Editing a minibinder against a Hymenobacter STAS/SEC14 domain-containing protein

The surface this minibinder covers runs from the N-terminus of its target, a STAS/SEC14 domain-containing protein from Hymenobacter, across several strands and onto a helix. It mixes tyrosines and aliphatic side chains with polar and charged groups.

Target sequence: MPYSLLLSWPSVTIVHDVPRGWLYVDWRGPQTRATVTRGAAQLQYFLQATGCRKLLNDNTNVTSLWHLENAEWVIREVLPGLGAAGLRHMAWVYAAESGSWRSAEVALAMAAAGPTVMAFYDVPAAYAWLVAADGGGPGAPGLPLVS

Starting binder, 74 residues: MKEKLTEKEKKLLKFFEEQLELLNKYRDDDEKKSGTALSIFVRVLQYVKQYFNEEDAKEIMKEVLKELEKELKK

Folding the sequences together gives this model.
Amino acid sequence: MPYSLLLSWPSVTIVHDVPRGWLYVDWRGPQTRATVTRGAAQLQYFLQATGCRKLLNDNTNVTSLWHLENAEWVIREVLPGLGAAGLRHMAWVYAAESGSWRSAEVALAMAAAGPTVMAFYDVPAAYAWLVAADGGGPGAPGLPLVS
Amino acid sequence: MKEKLTEKEKKLLKFFEEQLELLNKYRDDDEKKSGTALSIFVRVLQYVKQYFNEEDAKEIMKEVLKELEKELKK
Repeated sequence: MPYSLLLSWPSVTIVHDVPRGWLYVDWRGPQTRATVTRGAAQLQYFLQATGCRKLLNDNTNVTSLWHLENAEWVIREVLPGLGAAGLRHMAWVYAAESGSWRSAEVALAMAAAGPTVMAFYDVPAAYAWLVAADGGGPGAPGLPLVS
Repeated sequence: MKEKLTEKEKKLLKFFEEQLELLNKYRDDDEKKSGTALSIFVRVLQYVKQYFNEEDAKEIMKEVLKELEKELKK
């Protein structure tokens, strides 16, 4: 089976995409800094436990709207811990009803050194990007090179 | 014996069929099709957990996985 279910909470589901060697997280319903902090702690645990270096961060099913400060908060306060747990690439899929807060692209421009983050409007594009992504940050070889 | 599908089973089948149609959008791109299948798996899991007990949900998701794998091989 290609998918291993690691966590299934009301607000967050984590799946290991075993053939691809990455984690997929689906955030569902309203989110707060508390729910995101708890979910991120689980992501850190599973990144370490699986050795995965890529994350598909799916916000399509988030029903609350994130302000610019929440996207920036994630980049500044959450992402570094994921990087310390081994994360090198994150595809960030925007919430379906979040058109005006797509300032995540602005927050990405503010990001410090750490995991590479790219923003997307849908999971298929994010998935394709992750397949193509290099295995990582500094000193992380191992992804196939396109000749 | 074959029985009439319950209302929740009819809704599940309709929902899953609608999700499977999304794969047609990317029939020419295996990687995007695979990403769509992954998102379908989780969407169906969330739906099933709302309406079915844990044991039935496990059996349903086994069948969903089998169907998704079949679609990806096409």

All structures and binding effects described here come from computation, not from experiment.

The binder's second helix makes most of the contacts, lying across target strand residues Tyr3, Leu5, Thr13 and Tyr24 and the helical stretch from Val123 to Val131. Its first helix touches target Pro124, and its third meets the target's N-terminus. Each mutant is made from, and compared with, the best binder so far, called the template.

The first mutant has histidine in place of Phe41 and isoleucine in place of Leu45, second-helix residues that rest on target Tyr3 and Leu5 respectively. Predicted affinity is far lower, and no reliable bound structure emerges. A more polar ring and a differently branched side chain may fit this nonpolar patch poorly.

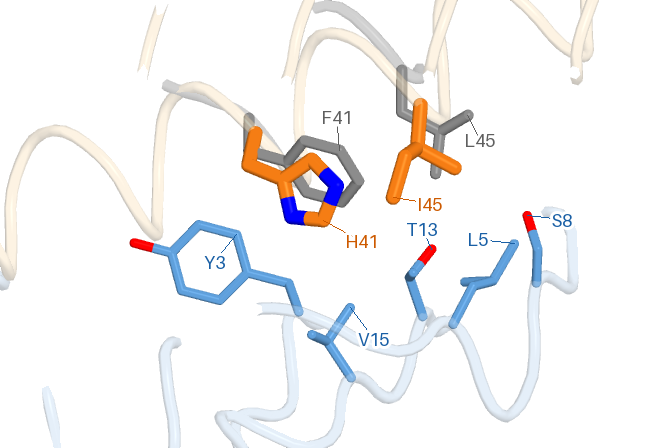
Histidine in place of Phe41 and isoleucine in place of Leu45 near target Tyr3 and Leu5, with old side chains gray, new ones orange and target residues blue. These views use one predicted model apiece and draw its polar contacts as dashes; only those that persist from model to model count as bonds in the text.

Next come methionine in place of Leu38 and arginine in place of Phe41. Both original residues touch target Tyr3; Leu38 also hydrogen-bonds to it through the backbone and lies against target Tyr24 and Tyr127. This mutant has far lower predicted affinity and cannot be placed with confidence. Burying a charge among these rings could be costly, although methionine may contribute.

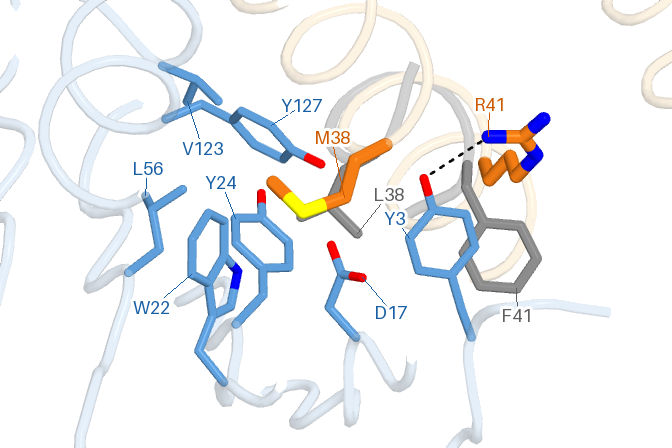
Methionine in place of Leu38 and arginine in place of Phe41, with target Tyr3, Tyr24 and Tyr127.

Another mutant combines arginine in place of Lys32, methionine in place of Gly35 and glutamate in place of Val42. Lys32 leans on target Pro124, Gly35 grazes target Val123 and Tyr127, and Val42 sits on target Thr13, Tyr24 and Asp26. Predicted affinity comes out far lower, with no dependable binding geometry. Methionine may lack room, and target Asp26 may repel the glutamate.

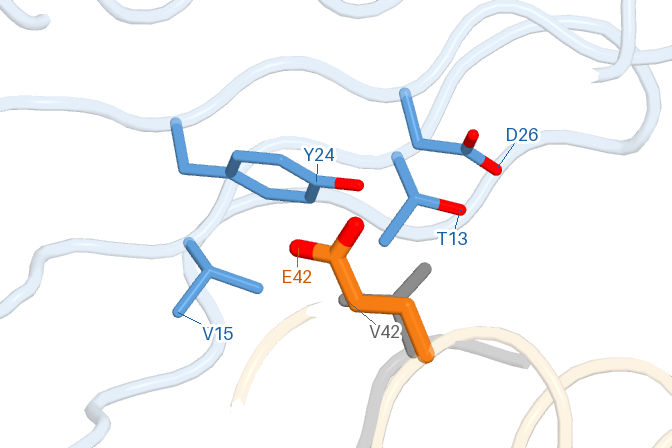
Glutamate in place of Val42, laid onto the template's pose beside target Thr13, Tyr24 and Asp26.

Glutamine in place of Glu31, which touches target Ala128 and Val131, is paired with tyrosine in place of Phe41, beside target Tyr3. Predicted affinity is about the same, so the template stays. Both new residues keep the old contacts, probably because they keep roughly the old shapes.

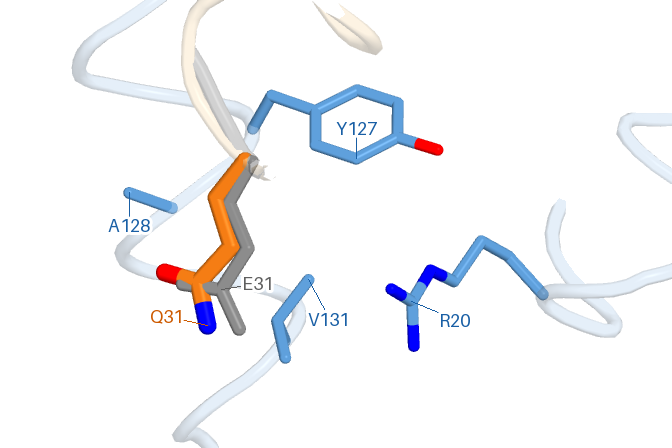
Glutamine in place of Glu31, near target Arg20, Ala128 and Val131.

Now take isoleucine in place of Leu38, among the three target tyrosines, with arginine in place of Gln46, which hydrogen-bonds to target Thr13 and touches target Arg28. Predicted affinity is higher, and this mutant becomes the template. Ile38 keeps leucine's contacts and adds target Asp17. Arg46 keeps the Thr13 bond and gains a hydrogen bond to the backbone of target Pro10 and a salt bridge with target Asp26. Together these gains seem to outweigh the nearby positive charge of target Arg28 and a lost contact between binder Glu69 and target Pro2.

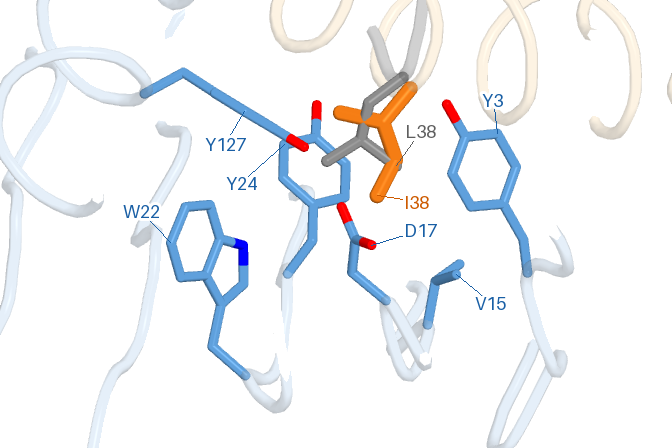
Isoleucine in place of Leu38, among target Tyr3, Asp17, Tyr24 and Tyr127.

The new template receives serine in place of Ile38 and tyrosine in place of Val42, two residues that share target Tyr24. The result is far lower predicted affinity and no trustworthy complex. Serine probably leaves the tyrosines poorly covered, while the new ring may not fit valine's space.

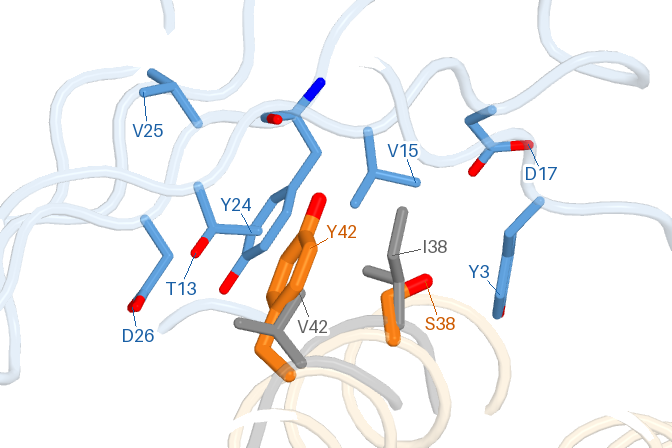
Serine in place of Ile38 and tyrosine in place of Val42, laid onto the template's pose near target Tyr3, Thr13 and Tyr24.

Arginine in place of Tyr26, the first-helix residue on target Pro124, comes with valine in place of Ile38, in the tyrosine cluster. Predicted affinity is far lower. Arg26 only brushes target Asp122 and Pro124, and Val38 loses target Asp17 and Tyr127. Thinner packing at both sites is the likely cause, despite a new contact between binder Lys32 and target Ala128.

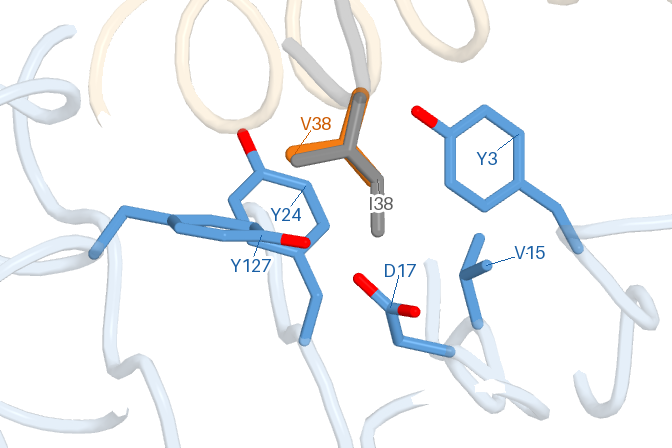
Valine in place of Ile38, with target Tyr3, Asp17, Tyr24 and Tyr127.

Valine in place of Ile38 appears again, with isoleucine in place of Tyr26, on target Pro124, and asparagine in place of Ser39, which lightly touches target Tyr24 and Val123. Predicted affinity is far lower, and the binder's position is uncertain. Both Val38 mutants also remove the binder's Tyr26 ring, so either loss could be responsible.

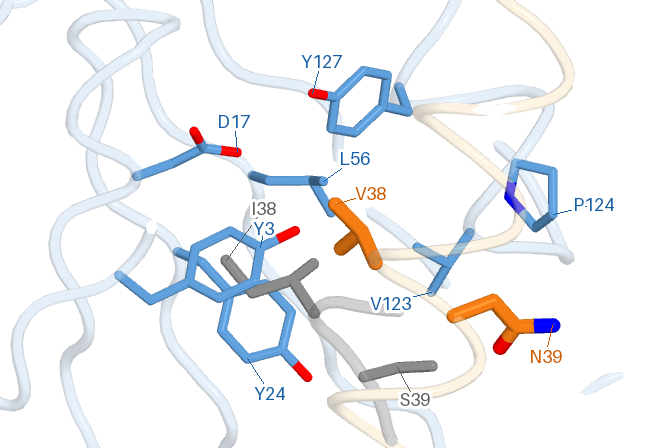
Valine in place of Ile38 and asparagine in place of Ser39, near target Tyr24, Val123 and Tyr127.

The next mutant has aspartate in place of Glu31, on target Ala128 and Val131, and serine in place of Leu65, a third-helix residue against target Tyr3. Its predicted affinity is higher, and both edits enter the template. Asp31 keeps the packing and forms a salt bridge with target Arg20, while Ser65 touches target Met1 and hydrogen-bonds to the Tyr3 backbone. Binder Leu68 and Glu69 settle against target Tyr3 and Pro2 respectively, though Ile38 loses its backbone hydrogen bond. The shorter side chains may allow better polar pairing, but their contributions cannot be separated.

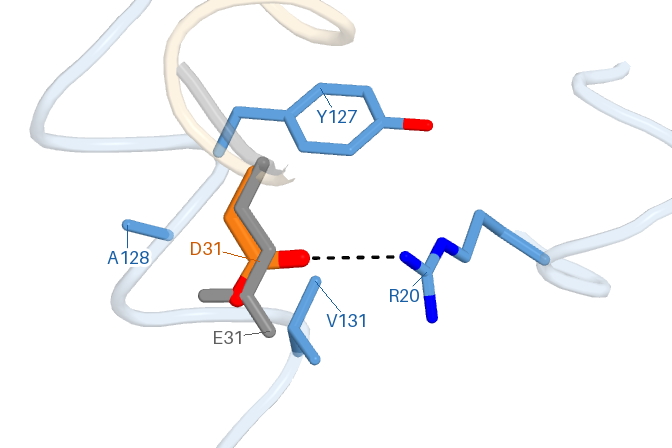
Aspartate in place of Glu31, with target Arg20, Ala128 and Val131.

Proline in place of Lys25, tyrosine in place of Lys58 and serine in place of Met61 alter first- and third-helix residues with no lasting target contact. Predicted affinity is lower. The new residues make none either, and binder Ser65 gains packing against target Tyr3, so contacts do not explain the result. Proline may disturb the first helix.

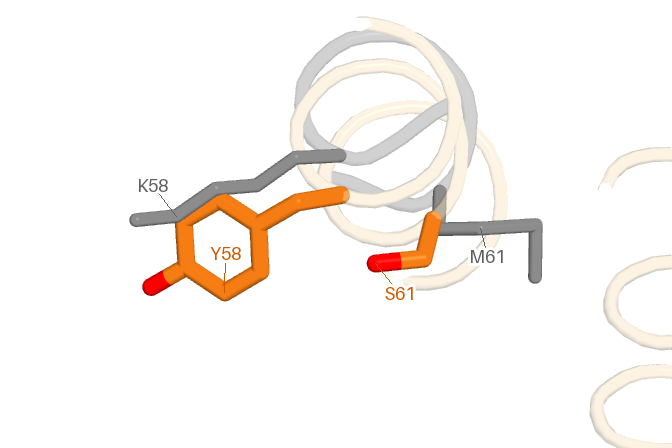
Tyrosine in place of Lys58 and serine in place of Met61, with no target residue near enough to draw.

Phenylalanine in place of Gly35, which skims target Val123, Pro124 and Tyr127, is combined with tyrosine in place of Ser65, the partner of target Met1 and Tyr3. Far lower predicted affinity follows, without a convincing bound arrangement. Either ring could hold the two proteins apart.

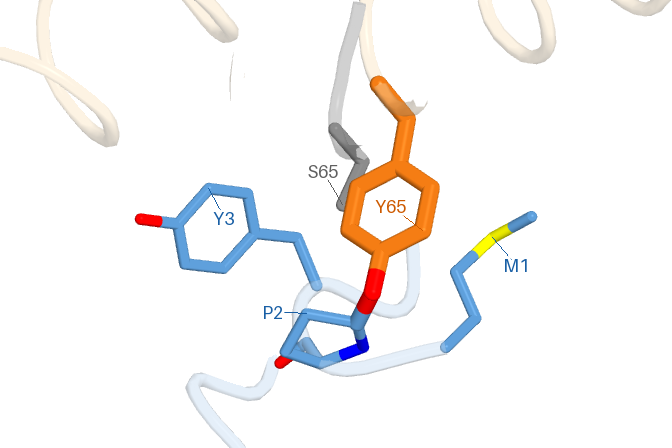
Tyrosine in place of Ser65, beside target Met1, Pro2 and Tyr3.

Consider glutamine in place of Thr36, serine in place of Met61 and glycine in place of Glu69. Thr36 grazes target Pro124, Met61 has no steady partner on the target, and Glu69 rests on target Pro2. Predicted affinity is higher, and all three are carried forward. Gln36 and Gly69 only brush those prolines, Ser61 stays out of contact, and binder Ser65 gains packing against target Tyr3. That gain also appears in the Pro25 mutant, so the contacts offer no clear explanation.

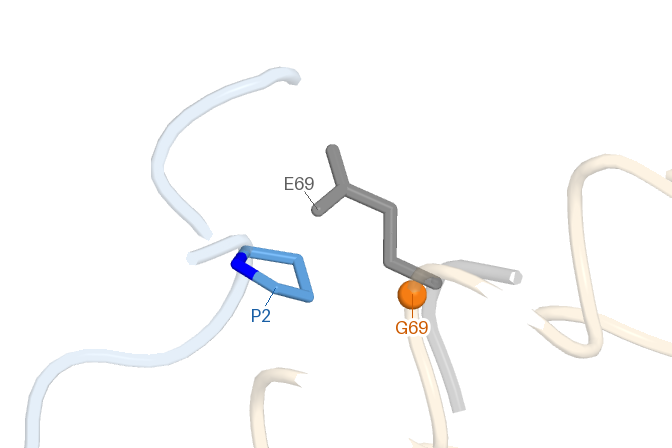
Glycine in place of Glu69, next to target Pro2.

Leucine in place of Lys32, on target Pro124, accompanies aspartate in place of Gln50, a second-helix residue without steady target contact. This pair gives lower predicted affinity. Leu32 still meets Pro124, Asp50 just reaches target Arg28, and binder Ile38 regains its backbone hydrogen bond, none of which accounts for the decline.

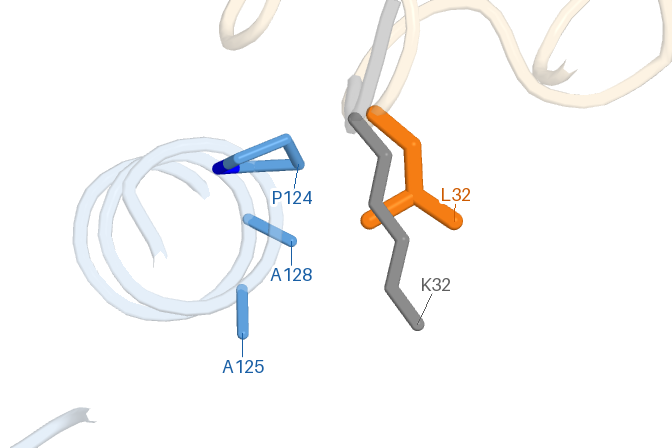
Leucine in place of Lys32, near target Pro124, Ala125 and Ala128.

Lysine in place of Arg27, a loop residue with no stable target contact, is joined by valine in place of Ser39, which skims target Tyr24, Asp58 and Val123. Predicted affinity is essentially unchanged, and neither edit is kept. Lys27 finds no partner, and Val39 packs against target Val123, apparently to little effect.

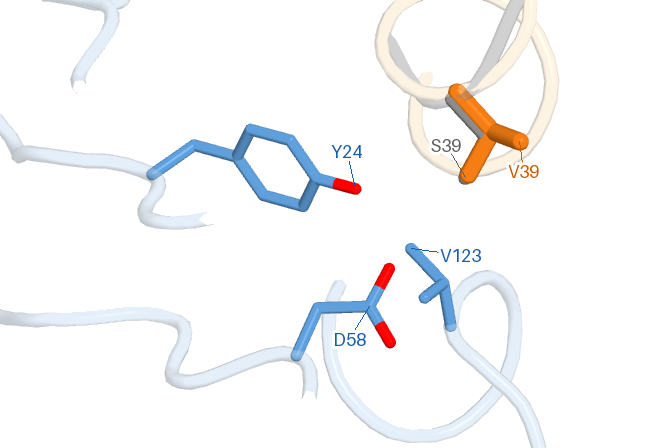
Valine in place of Ser39, with target Tyr24, Asp58 and Val123.

Another mutant puts valine in place of both Gly35 and Gln36, which lightly touch the target helix around Pro124. Predicted affinity is far lower. Val35 presses on target Val123, Pro124 and Tyr127, while Val36 loses contact. Some packing appears elsewhere, but binder Tyr26 leaves target Pro124, and Asp31 loses target Ala128 and the Arg20 salt bridge. A side chain at position 35 probably shifts the binder, consistent with the methionine and phenylalanine mutants.

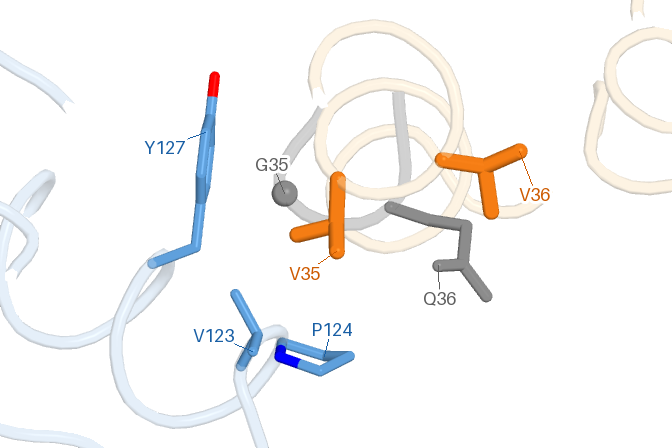
Valine in place of Gly35 and Gln36, by target Val123, Pro124 and Tyr127.

Leucine in place of Lys32, on target Pro124, returns alongside asparagine in place of loop residue Asp28 and tyrosine in place of Lys58, both without steady target contact. Predicted affinity holds about level, and the template stays. The edited positions gain no partners, Leu32 keeps Pro124, and binder Ile38 regains its backbone bond. This suggests that Asp50, more than Leu32, explains the earlier decline, and that Tyr58 is not the main problem in the Pro25 mutant.

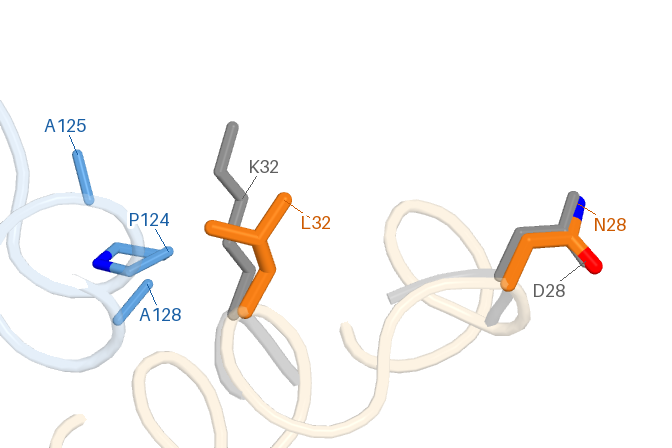
Leucine in place of Lys32 and asparagine in place of Asp28, with target Pro124, Ala125 and Ala128.

Proline in place of Asp31, glycine in place of Arg46 and glutamate in place of Leu68 change the partners of target Arg20, Asp26 and Tyr3 respectively. Predicted affinity is far lower, and no binding mode is well defined. The edits remove both salt-bridging side chains and a nonpolar one, and proline and glycine may also weaken the second helix.

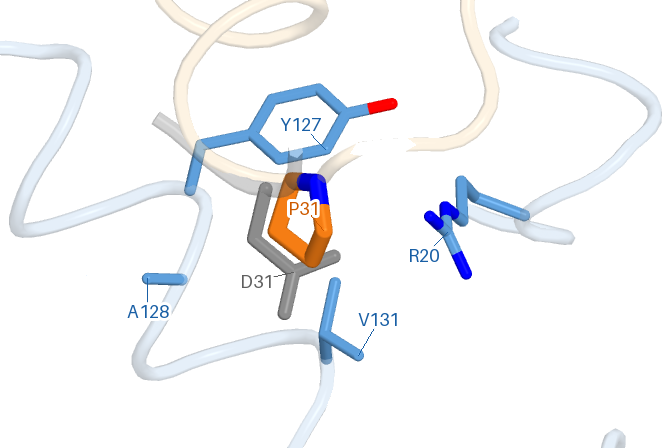
Proline in place of Asp31, near target Arg20, Ala128 and Val131.

Glycine in place of Gln36, which brushes target Pro124, comes with leucine in place of Val42, on target Thr13, Tyr24 and Asp26. The mutant's predicted affinity is far lower. Both positions keep their partners, but binder Ile38 loses target Asp17, and binder Lys49 loses its packing against target Ser8 and its bond to that residue's backbone. Leucine may lift the helix, or glycine may loosen it.

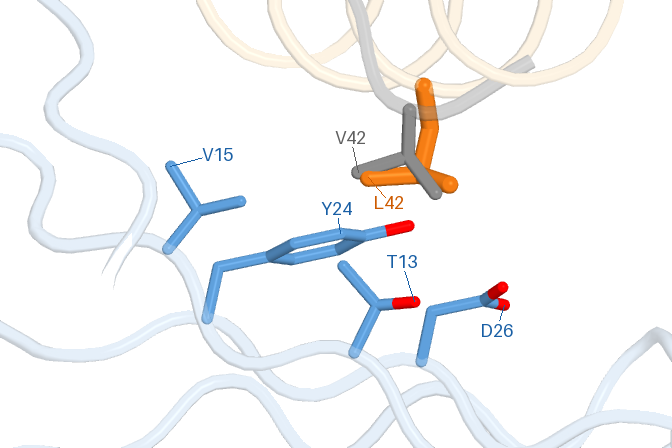
Leucine in place of Val42, with target Thr13, Val15, Tyr24 and Asp26.

The best design overall carries Asp31, Gln36, Ile38, Arg46, Ser61, Ser65 and Gly69. Its predicted affinity is far higher than the starting binder's, and its interface is modelled with confidence.

Final binder: MKEKLTEKEKKLLKFFEEQLELLNKYRDDDDKKSGQAISIFVRVLRYVKQYFNEEDAKEISKEVSKELGKELKK

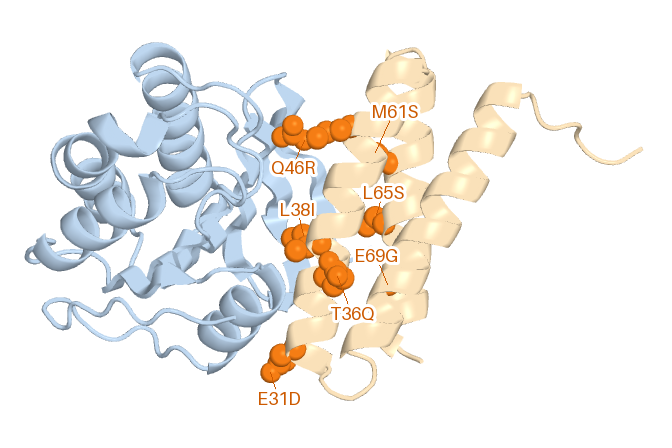
The final complex, with the target pale blue, the binder pale orange and side chains that differ from the start as orange spheres.

Because every mutant combines edits, preferences at single positions are inferences. The predictions favor a closely fitted nonpolar center on the binder's second helix: isoleucine at 38 among the target tyrosines, phenylalanine or tyrosine at 41, compact valine at 42 and leucine at 45. Glycine at 35 appears to leave room for the target helix, with binder Tyr26 resting on target Pro124 nearby.

Around that center they favor matched polar groups: aspartate at 31 for target Arg20, arginine at 46 for target Thr13 and Asp26, and serine at 65 for the target Tyr3 backbone, with the unedited Lys49 bonding to target Ser8. They argue against bulk at 35, larger or acidic residues at 42, smaller ones at 38, histidine or arginine at 41, and proline within the helices.